The target was a predicted DNA-binding protein with a PD1-like DNA-binding motif, from the TACK group.

Target sequence: MRSFDLKRVHLLRVDQGKEVLSEILRVCDENNIKAAIIIGLGLLSRSKIAFFDIETQSYRYMNVEEPMELASLVGNVSLKEGKPFAHVHVVLGDGRRALAGHLVEGYVGGTVEITIFELEGELVRDIVSGGLVLLNV

Starting antibody Fv, numbered sequentially along each chain: VH: QVQLVQSGAEVKKPGASVKVSCKASTWTLAGFRINWMRQAPGQGLEWMGWIRTSDGKITYADKFQGRVTFTLDTSISTAYMELSRLRSDDTAVYYCARLFTDVLDDKDYWGQGTLVTVSS VL: DVVMTQSPLSLPVTLGQPASISCRSSQSLLHDELESYLHWYLQKPGQSPQLLIYLVSLRASGVPDRFSGSGSGTDFTLKISRVEAEDVGVYYCMQDSYYPITFGQGTKLEIK

In silico complex, binder last:
């Protein structure tokens, strides 16, 4: 376990046509944000998500070509190989069903609003004992 | 980083067998599939199958079924590919690879290749 | 088996000019609402293959943004917006939607 002090809260609006993860990472890189918690909501026009399939013991990837509410975006920003990296999970909804998983790519269909809770210091993600890519905490 | 280091080049006669090793720099390959490919001189890549490191589950490409065997020695983080009843058209560079499988790591890790020459 | 057909097989390009490589599969790579598992590799002279593009259009970490992938179903394209000297090598498409995993024949990119 590692503890961090809160440094600053940033509010980010991602406009239509932009890709959410790329914009989060761009802002983090430009502002020298090396550790953060992120939350968000909005609308995605299209996206790709991944989920772990226990039967195959591998990730499966879905291409979601229809607009979906970004009902929840939760994640963190860390340094991976010295650059900002976002680990993000989402819940997408259309009023009848929900799709959830790791966000691989998400294009804004109207607006997406992101809150970035910048932490003091650095959060690093690397290969640890056991060969997994994990947060170094 | 995950790195895959393969055993050195081999020269074999037709009818013999060859066993190529592939050592990972980190022990746990849990959830990883070690794929084996080959590339004949001047040719493209051909997939031979994979072994899953967590439980030893194997998938062989049909073309190699009955001639290829994949094994693991988990105590030394090493995967093996053995190809039997070698023919001259088995002359190739053999690769092991961990193809991207983790949403947190979008990289492949390939061994350096092992040249196997089959000549009479 | 899914046959992956690349064109052209030889691609001489002037530095700074665009390049485009086509890959066609013998059957659709779409599988149960899942993404097409179509990937692009570069094998530089004397090296192991390296991943450029995965899942049709996603750039692997460290790959320059002059590389892009597109397509769906049976037809896929790799584009290089401005060819640089380090782009020389053989490009392969690869599908992992169906077993056996299969590669295209390769496209040799050379500076002319």
């Amino acid at each position: 376990m590692r503890s961090f002090d809160l440094k600053r809260v940033h509010l980010l609006r991602v406009d239509q046509g932009k890709e959410v993860l790329s914009e989060i990472l761009r802002v983090c890189d430009e502002n020298n944000i090396k550790a953060a918690i992120i939350i968000g909501l909005g609308l995605l026009s299209r996206s790709k998500i991944a989920f772990f399939d226990i039967e195959t013991q591998s990730y499966r990837y879905m291409n979601v070509e229809e607009p979906m509410e970004l009902a929840s975006l939760v994640g963190n920003v860390s340094l991976k190989e010295g650059k900002p990296f976002a680990h993000v999970h989402v819940v997408l909804g259309d009023g009848r069903r929900a799709l959830a998983g790791h966000l691989v790519e998400g294009y804004v269909g109207g607006t997406v609003e992101i809150t970035i809770f910048e932490l003091e210091g650095e959060l690093v993600r690397d290969i640890v004992s056991g060969g997994l890519v994990l947060l170094n905490v | 980083q995950v790195q895959l280091v393969q055993s050195g080049a081999e020269v074999k006669k037709p009818g013999a067998s060859v066993k190529v090793s592939c050592k990972a720099s980190t022990w746990t390959l849990a959830g990883f599939r070690i794929n084996w490919m080959r590339q004949a001189p001047g040719q493209g890549l051909e997939w031979m199958g994979w072994i899953r490191t967590s439980d030893g589950k194997i998938t062989y490409a049909d073309k190699f079924q009955g001639r290829v065997t994949f094994t693991l020695d988990t105590s030394i983080s090493t995967a093996y590919m053995e190809l039997s009843r070698l023919r001259s058209d088995d002359t190739a560079v053999y690769y092991c690879a961990r193809l991207f499988t983790d949403v947190l790591d979008d990289k492949d890790y390939w061994g350096q290749g092992t040249l196997v020459t089959v000549s009479s | 088996d899914v046959v992956m057909t690349q064109s052209p097989l030889s691609l001489p390009v002037t530095l700074g000019q665009p390049a485009s490589i086509s890959c066609r599969s013998s059957q659709s790579l779409l599988h149960d609402e899942l993404e097409s598992y179509l990937h692009w590799y570069l094998q530089k002279p004397g090296q192991s293959p390296q991943l450029l593009i995965y899942l049709v259009s996603l750039r692997a970490s460290g790959v320059p943004d002059r590389f892009s992938g597109s397509g769906s179903g049976t037809d896929f394209t790799l584009k290089i917006s401005r060819v640089e000297a380090e782009d020389v090598g053989v490009y392969y498409c690869m599908q992992d939607s169906y077993y056996p995993i299969t590669f295209g024949q390769g496209t040799k990119l050379e500076i002319k």

Every structure and binding effect described here was computed, and none was measured.

The first mutant carried light-chain Y37M. In the starting template, this CDR-L1 tyrosine lay against target Tyr61 and hydrogen-bonded to its backbone. Relative to the template, predicted affinity was sharply lowered. No reliable pose emerged, but methionine lacks both the ring and the hydroxyl, and either loss could have mattered.

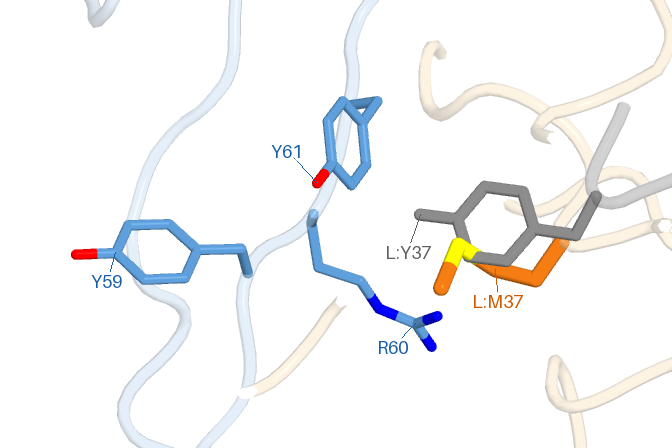
Light-chain Y37M near target Tyr59, Arg60 and Tyr61, with the old side chain gray, the new one orange and target residues blue. Dashes in these pictures mark polar contacts in a single prediction; the text goes by what most predictions agree on, which may be fewer bonds.

Heavy-chain V103T changed a CDR-H3 valine that sat among target Tyr59, Tyr61 and His102. Predicted affinity was flagged as far down. The complex could not be modelled with confidence. Threonine nearly matches valine in shape, so its hydroxyl was probably unwelcome among these rings.

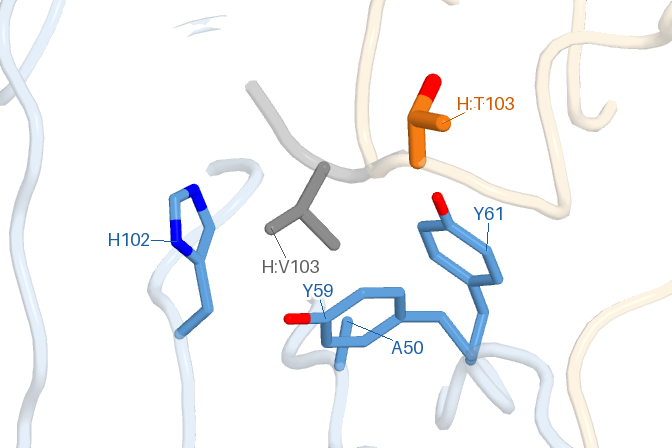
Heavy-chain V103T laid onto the template's pose, with target Ala50, Tyr59, Tyr61 and His102.

Heavy-chain D102E + L104P made two replacements in CDR-H3. Asp102 only grazed target Tyr59 and Tyr61, while Leu104 contacted target Phe85, His87 and Val133 and hydrogen-bonded through its backbone to target Lys80. The computed effect on binding was entered as strongly unfavorable. The pose was uncertain. Proline lacks leucine's reach and its backbone NH, but the blame could not be assigned to either replacement.

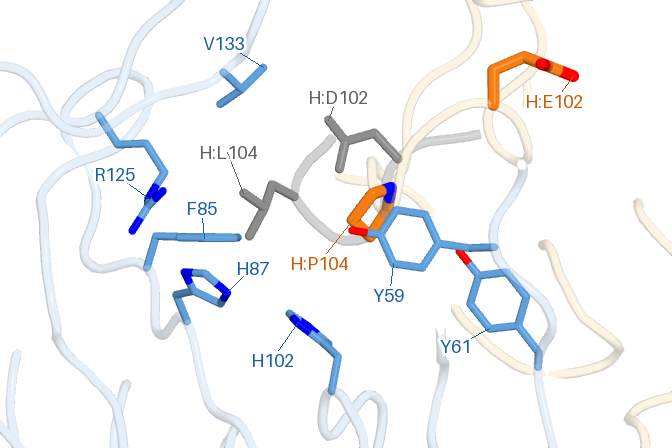
Heavy-chain D102E + L104P laid onto the template's pose, with target Tyr59, Tyr61, Phe85, His87 and Val133.

Heavy-chain V103P returned to the valine beside target Tyr59, Tyr61 and His102. It was expected to improve binding and became the template. Proline kept those partners and added target Ala50. Nearby, heavy-chain Thr101 gained a backbone hydrogen bond to target Tyr61, and heavy-chain Asp102 and Leu104 settled against target Tyr59 and His102, respectively. The nonpolar ring may have held the loop in a shape that suited this surface.

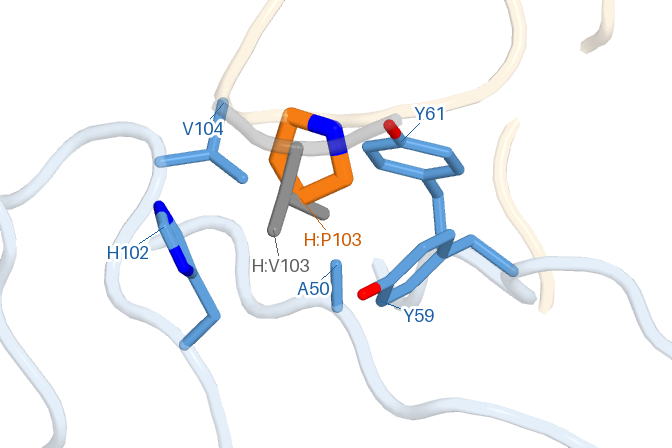
Heavy-chain V103P with target Ala50, Tyr59, Tyr61 and His102.

Light-chain H31K altered a CDR-L1 histidine with no lasting target contact. Predicted affinity was neither appreciably raised nor lowered, and the template was kept. Lysine found no partner either, which probably explained the tolerance.

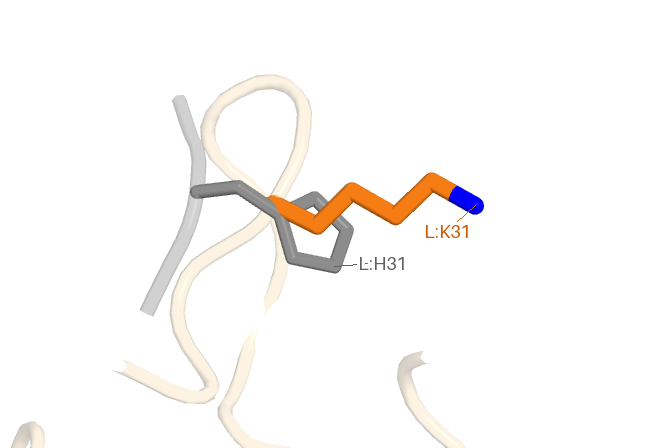
Light-chain H31K, with no target residue near enough to draw.

Light-chain E35F replaced a CDR-L1 glutamate that formed a salt bridge with target Lys48, lay against target Tyr61 and Asn63, and hydrogen-bonded to both. The predicted affinity flag pointed steeply down. No dependable pose was obtained. Lost polar contacts and added bulk were both possible causes.

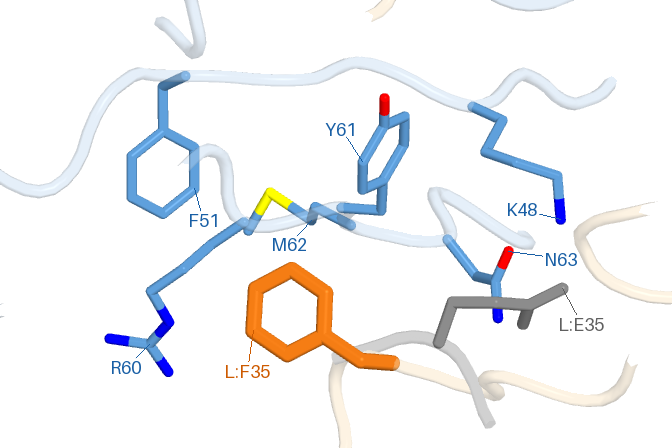
Light-chain E35F with target Lys48, Tyr61, Met62 and Asn63.

Heavy-chain K107R exchanged the CDR-H3 lysine that paired with target Glu81. Its predicted effect was entered as essentially null, and it was not adopted. Arginine kept the salt bridge, and light-chain Tyr37 picked up contact with target Tyr61. Either positive side chain seemed adequate.

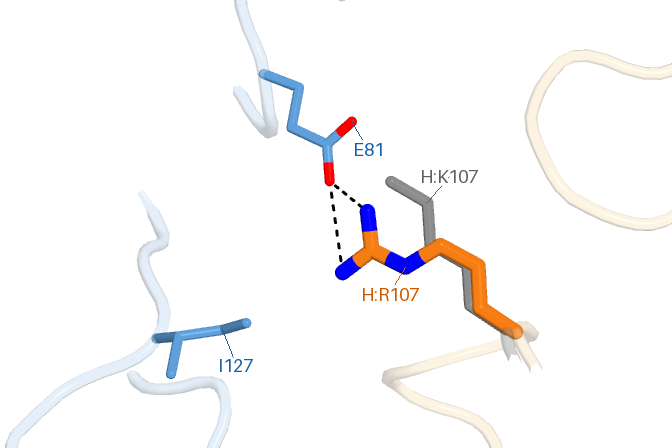
Heavy-chain K107R with target Glu81 and Ile127.

Light-chain L34D put an acid in place of a CDR-L1 leucine resting on target Arg60. It was expected to strengthen binding and was carried forward. Asp34 formed a salt bridge with target Arg60, touched target Met62 and made a backbone-to-backbone hydrogen bond with target Asn63. Light-chain Asp32 also paired with that arginine, while light-chain Glu35 lost its backbone bond to target Tyr61. The gain could have come from charge pairing or from the loop resettling along the target strand.

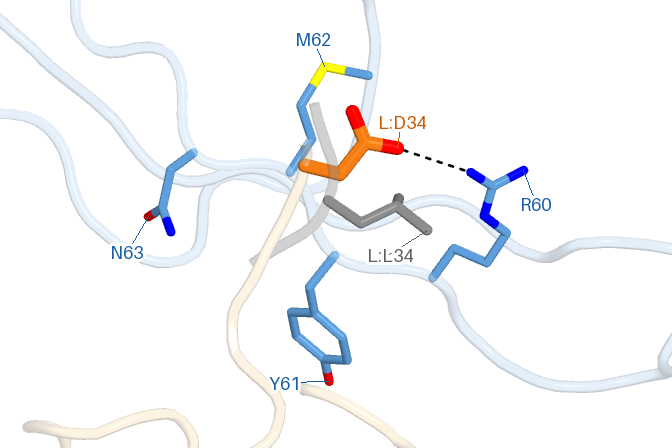
Light-chain L34D with target Arg60, Tyr61, Met62 and Asn63.

Heavy-chain D102K reversed the charge of the aspartate now lying against target Tyr59. Modelled affinity fell far below the template's. Lysine still reached that tyrosine, but heavy-chain Thr101 and Pro103 both lost contacts with target Tyr61. The long, positive side chain probably disturbed the seating of CDR-H3.

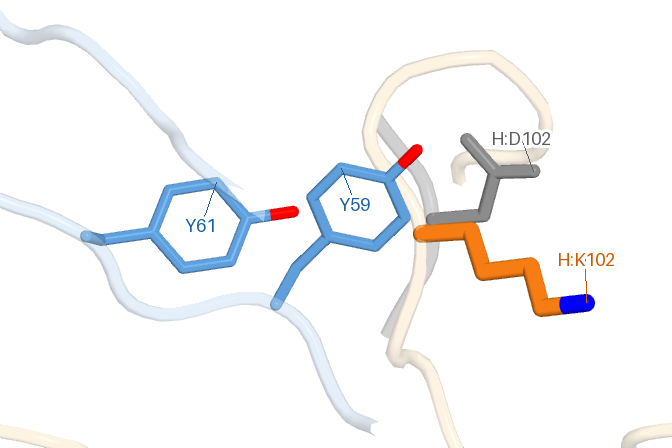
Heavy-chain D102K with target Tyr59 and Tyr61.

Heavy-chain R52S shortened a CDR-H2 arginine that hydrogen-bonded to the backbone of target Thr56 and leaned on target Gln57. Predicted affinity was flagged as down. Serine made no consistent contact, presumably because it could not span the gap.

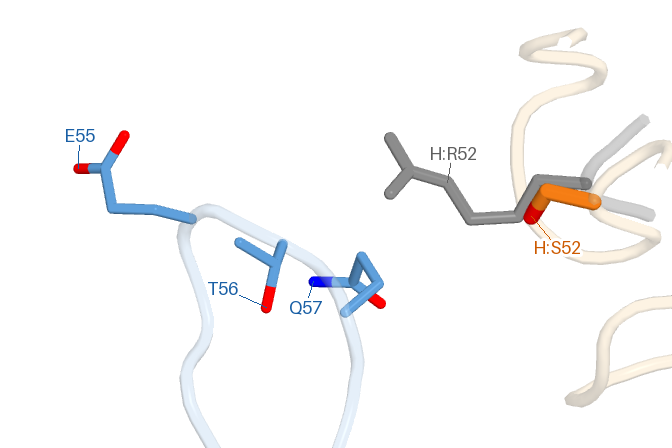
Heavy-chain R52S with target Glu55, Thr56 and Gln57.

Heavy-chain P103N replaced the proline nestled against target Ala50, Tyr59, Tyr61 and His102. The entry for predicted binding was strongly unfavorable. Asparagine merely brushed target Tyr59 and Gly131. Heavy-chain Arg33, Thr101 and Asp102 lost contacts, and new ones, including a salt bridge from heavy-chain Asp105 to target Lys80, did not compensate. As with threonine, a polar group appeared ill suited to this aromatic patch.

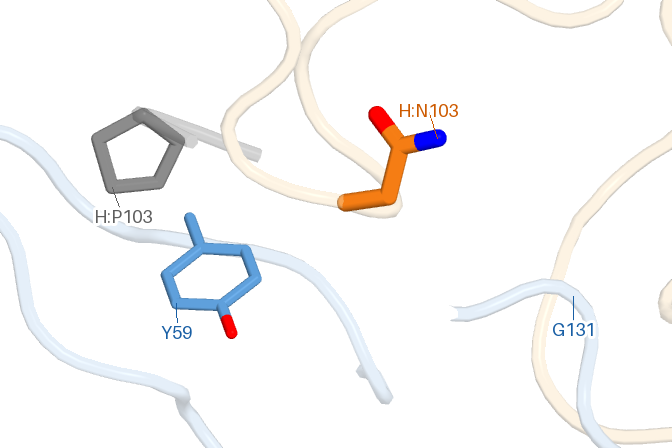
Heavy-chain P103N with target Tyr59 and Gly131, the template laid onto the mutant's pose.

Light-chain D34V removed the aspartate that engaged target Arg60, Met62 and Asn63. It was expected to weaken binding greatly. Valine retained only the methionine contact, and light-chain Asp32 also lost its salt bridge to target Arg60. Beyond removing a charge, valine branches close to the backbone, which may have prevented the loop from pairing with target Asn63.

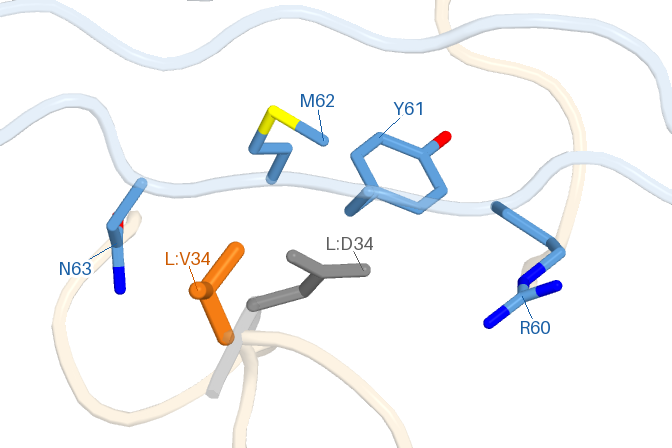
Light-chain D34V with target Arg60, Tyr61, Met62 and Asn63.

Heavy-chain S54Y enlarged a CDR-H2 serine that hydrogen-bonded to target Gln57. Relative to the template, predicted affinity was lowered. Tyrosine lost the bond and only skimmed the glutamine, probably because its hydroxyl sat too far out to substitute for serine's.

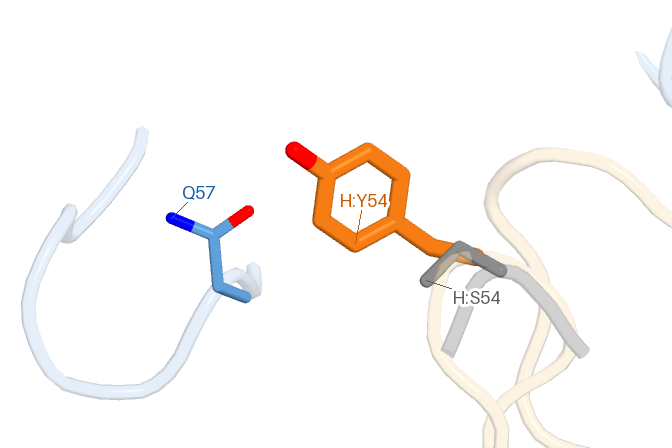
Heavy-chain S54Y with target Gln57.

Light-chain D32K + E35A replaced two CDR-L1 acids. Asp32 had paired with target Arg60, while Glu35 had paired with target Lys48 and contacted target Tyr61 and Asn63. The predicted affinity flag stayed about flat, and the template was retained. Both salt bridges disappeared, but Ala35 stayed against target Tyr61 and gained a backbone bond to it. Light-chain Glu33 took over from neighboring Asp34 the contact with target Met62 and the backbone bond to target Asn63. Backbone pairing may have offset the lost charges, though neither replacement was tested alone.

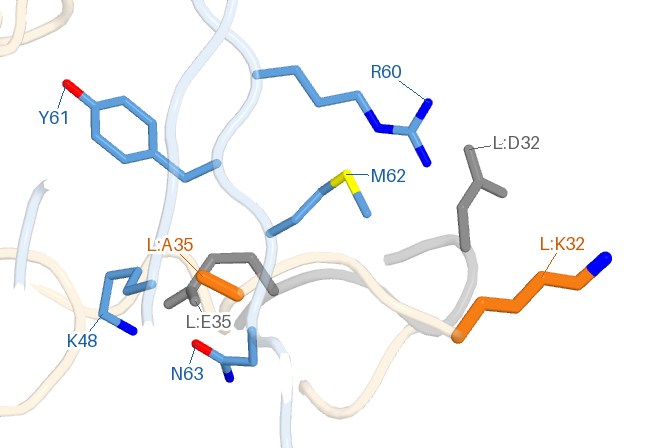
Light-chain D32K + E35A with target Lys48, Arg60, Tyr61, Met62 and Asn63.

Light-chain E35F was tried on the current template, where the glutamate still engaged target Lys48, Tyr61 and Asn63. Its computed effect was listed as strongly unfavorable. Phenylalanine lay against target Tyr61 and Met62 without the polar bonds, and light-chain Asp34 lost touch with that methionine. Since alanine had been tolerated in the double mutant, bulk seemed a likelier cause than lost charge alone.

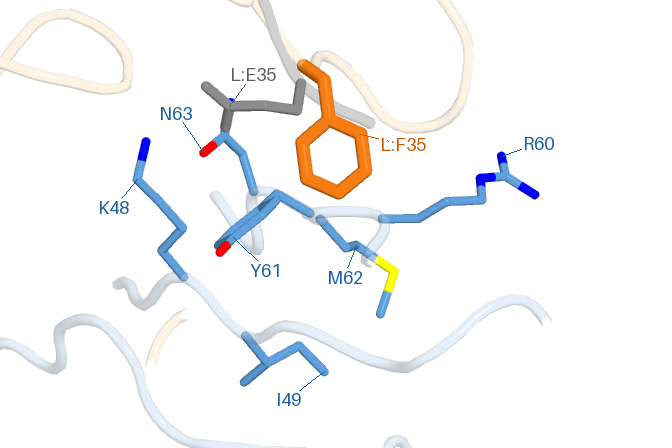
Light-chain E35F with target Lys48, Ile49, Tyr61, Met62 and Asn63.

Light-chain D34A trimmed the aspartate that contacted target Arg60, Met62 and Asn63. It was expected to leave binding about as it was, and the template kept Asp34. Alanine gave up the salt bridge but preserved the contact with target Met62 and the backbone bond to target Asn63. Set beside leucine and valine, which both lacked that bond, this suggested that backbone fit mattered more here than charge.

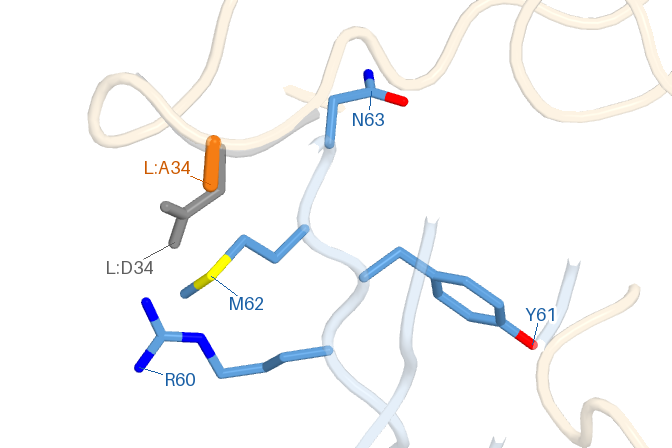
Light-chain D34A with target Arg60, Tyr61, Met62 and Asn63.

Heavy-chain K107R + light-chain H31K changed both the lysine paired with target Glu81 and the histidine without a steady partner. Predicted affinity was raised, and this mutant became the template. Arg107 kept the salt bridge, and Lys31 remained unengaged. Heavy-chain Thr28 gained a hydrogen bond to the backbone of target Gly130, and light-chain Asp34 added a backbone hydrogen bond to target Asn63. Each replacement had been neutral alone on an earlier template, and their own contacts did not explain the joint gain.

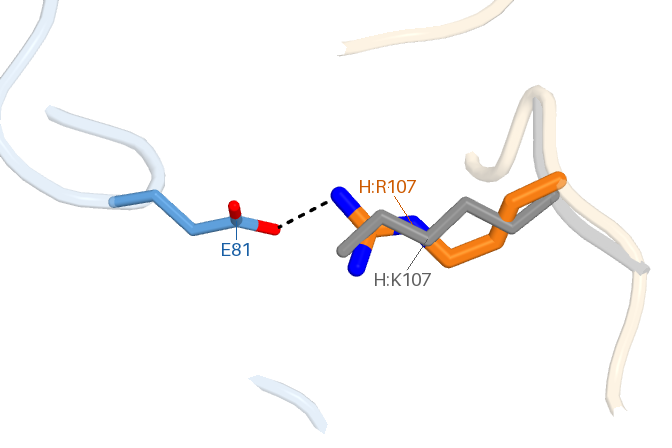
Heavy-chain K107R with target Glu81.

That mutant was the best of the series, with predicted binding far stronger than at the start and a confidently modelled interface. It carried heavy-chain V103P + K107R and light-chain H31K + L34D.

Final sequence: VH: QVQLVQSGAEVKKPGASVKVSCKASTWTLAGFRINWMRQAPGQGLEWMGWIRTSDGKITYADKFQGRVTFTLDTSISTAYMELSRLRSDDTAVYYCARLFTDPLDDRDYWGQGTLVTVSS VL: DVVMTQSPLSLPVTLGQPASISCRSSQSLLKDEDESYLHWYLQKPGQSPQLLIYLVSLRASGVPDRFSGSGSGTDFTLKISRVEAEDVGVYYCMQDSYYPITFGQGTKLEIK

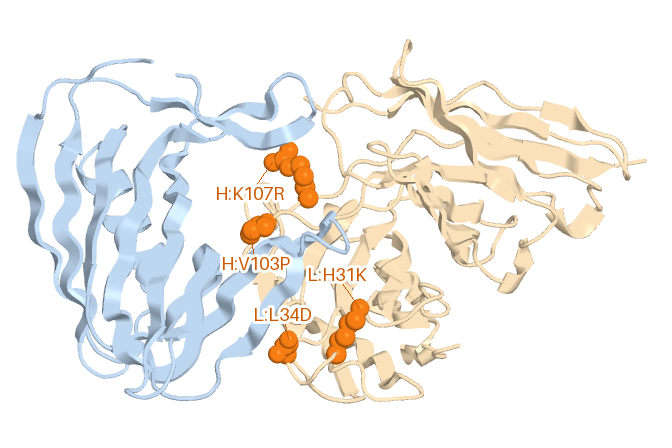
The whole final complex, with the target pale blue, the binder pale orange and side chains that differ from the start as orange spheres.

Overall, the predictions favored a binder built around target Tyr59 and Tyr61. Heavy-chain position 103 needed a compact, nonpolar residue, with proline ahead of valine. It was flanked by Asp102 and by Leu104, whose hydrophobic side chain met target Phe85, His87 and His102. Light-chain Tyr37 offered target Tyr61 both a ring and a hydrogen bond, supported by heavy-chain Phe100 and light-chain Leu55, which were never varied.

Farther along that target strand, the models preferred aspartate or alanine at light-chain 34, apparently to allow backbone pairing with target Asn63. Glutamate suited light-chain 35, where alanine was tolerated alongside D32K. In CDR-H2, they favored long Arg52 and small Ser54 as hydrogen-bond partners for target Thr56 and Gln57. A positive residue at heavy-chain 107 matched target Glu81, with arginine ahead only when accompanied by light-chain Lys31.

The predictions argued against polar residues at heavy-chain 103, lysine at heavy-chain 102, heavy-chain D102E + L104P, and shortening heavy-chain 52 or enlarging 54. On the light chain, the residues to avoid were valine or leucine at 34, phenylalanine at 35 and methionine at 37.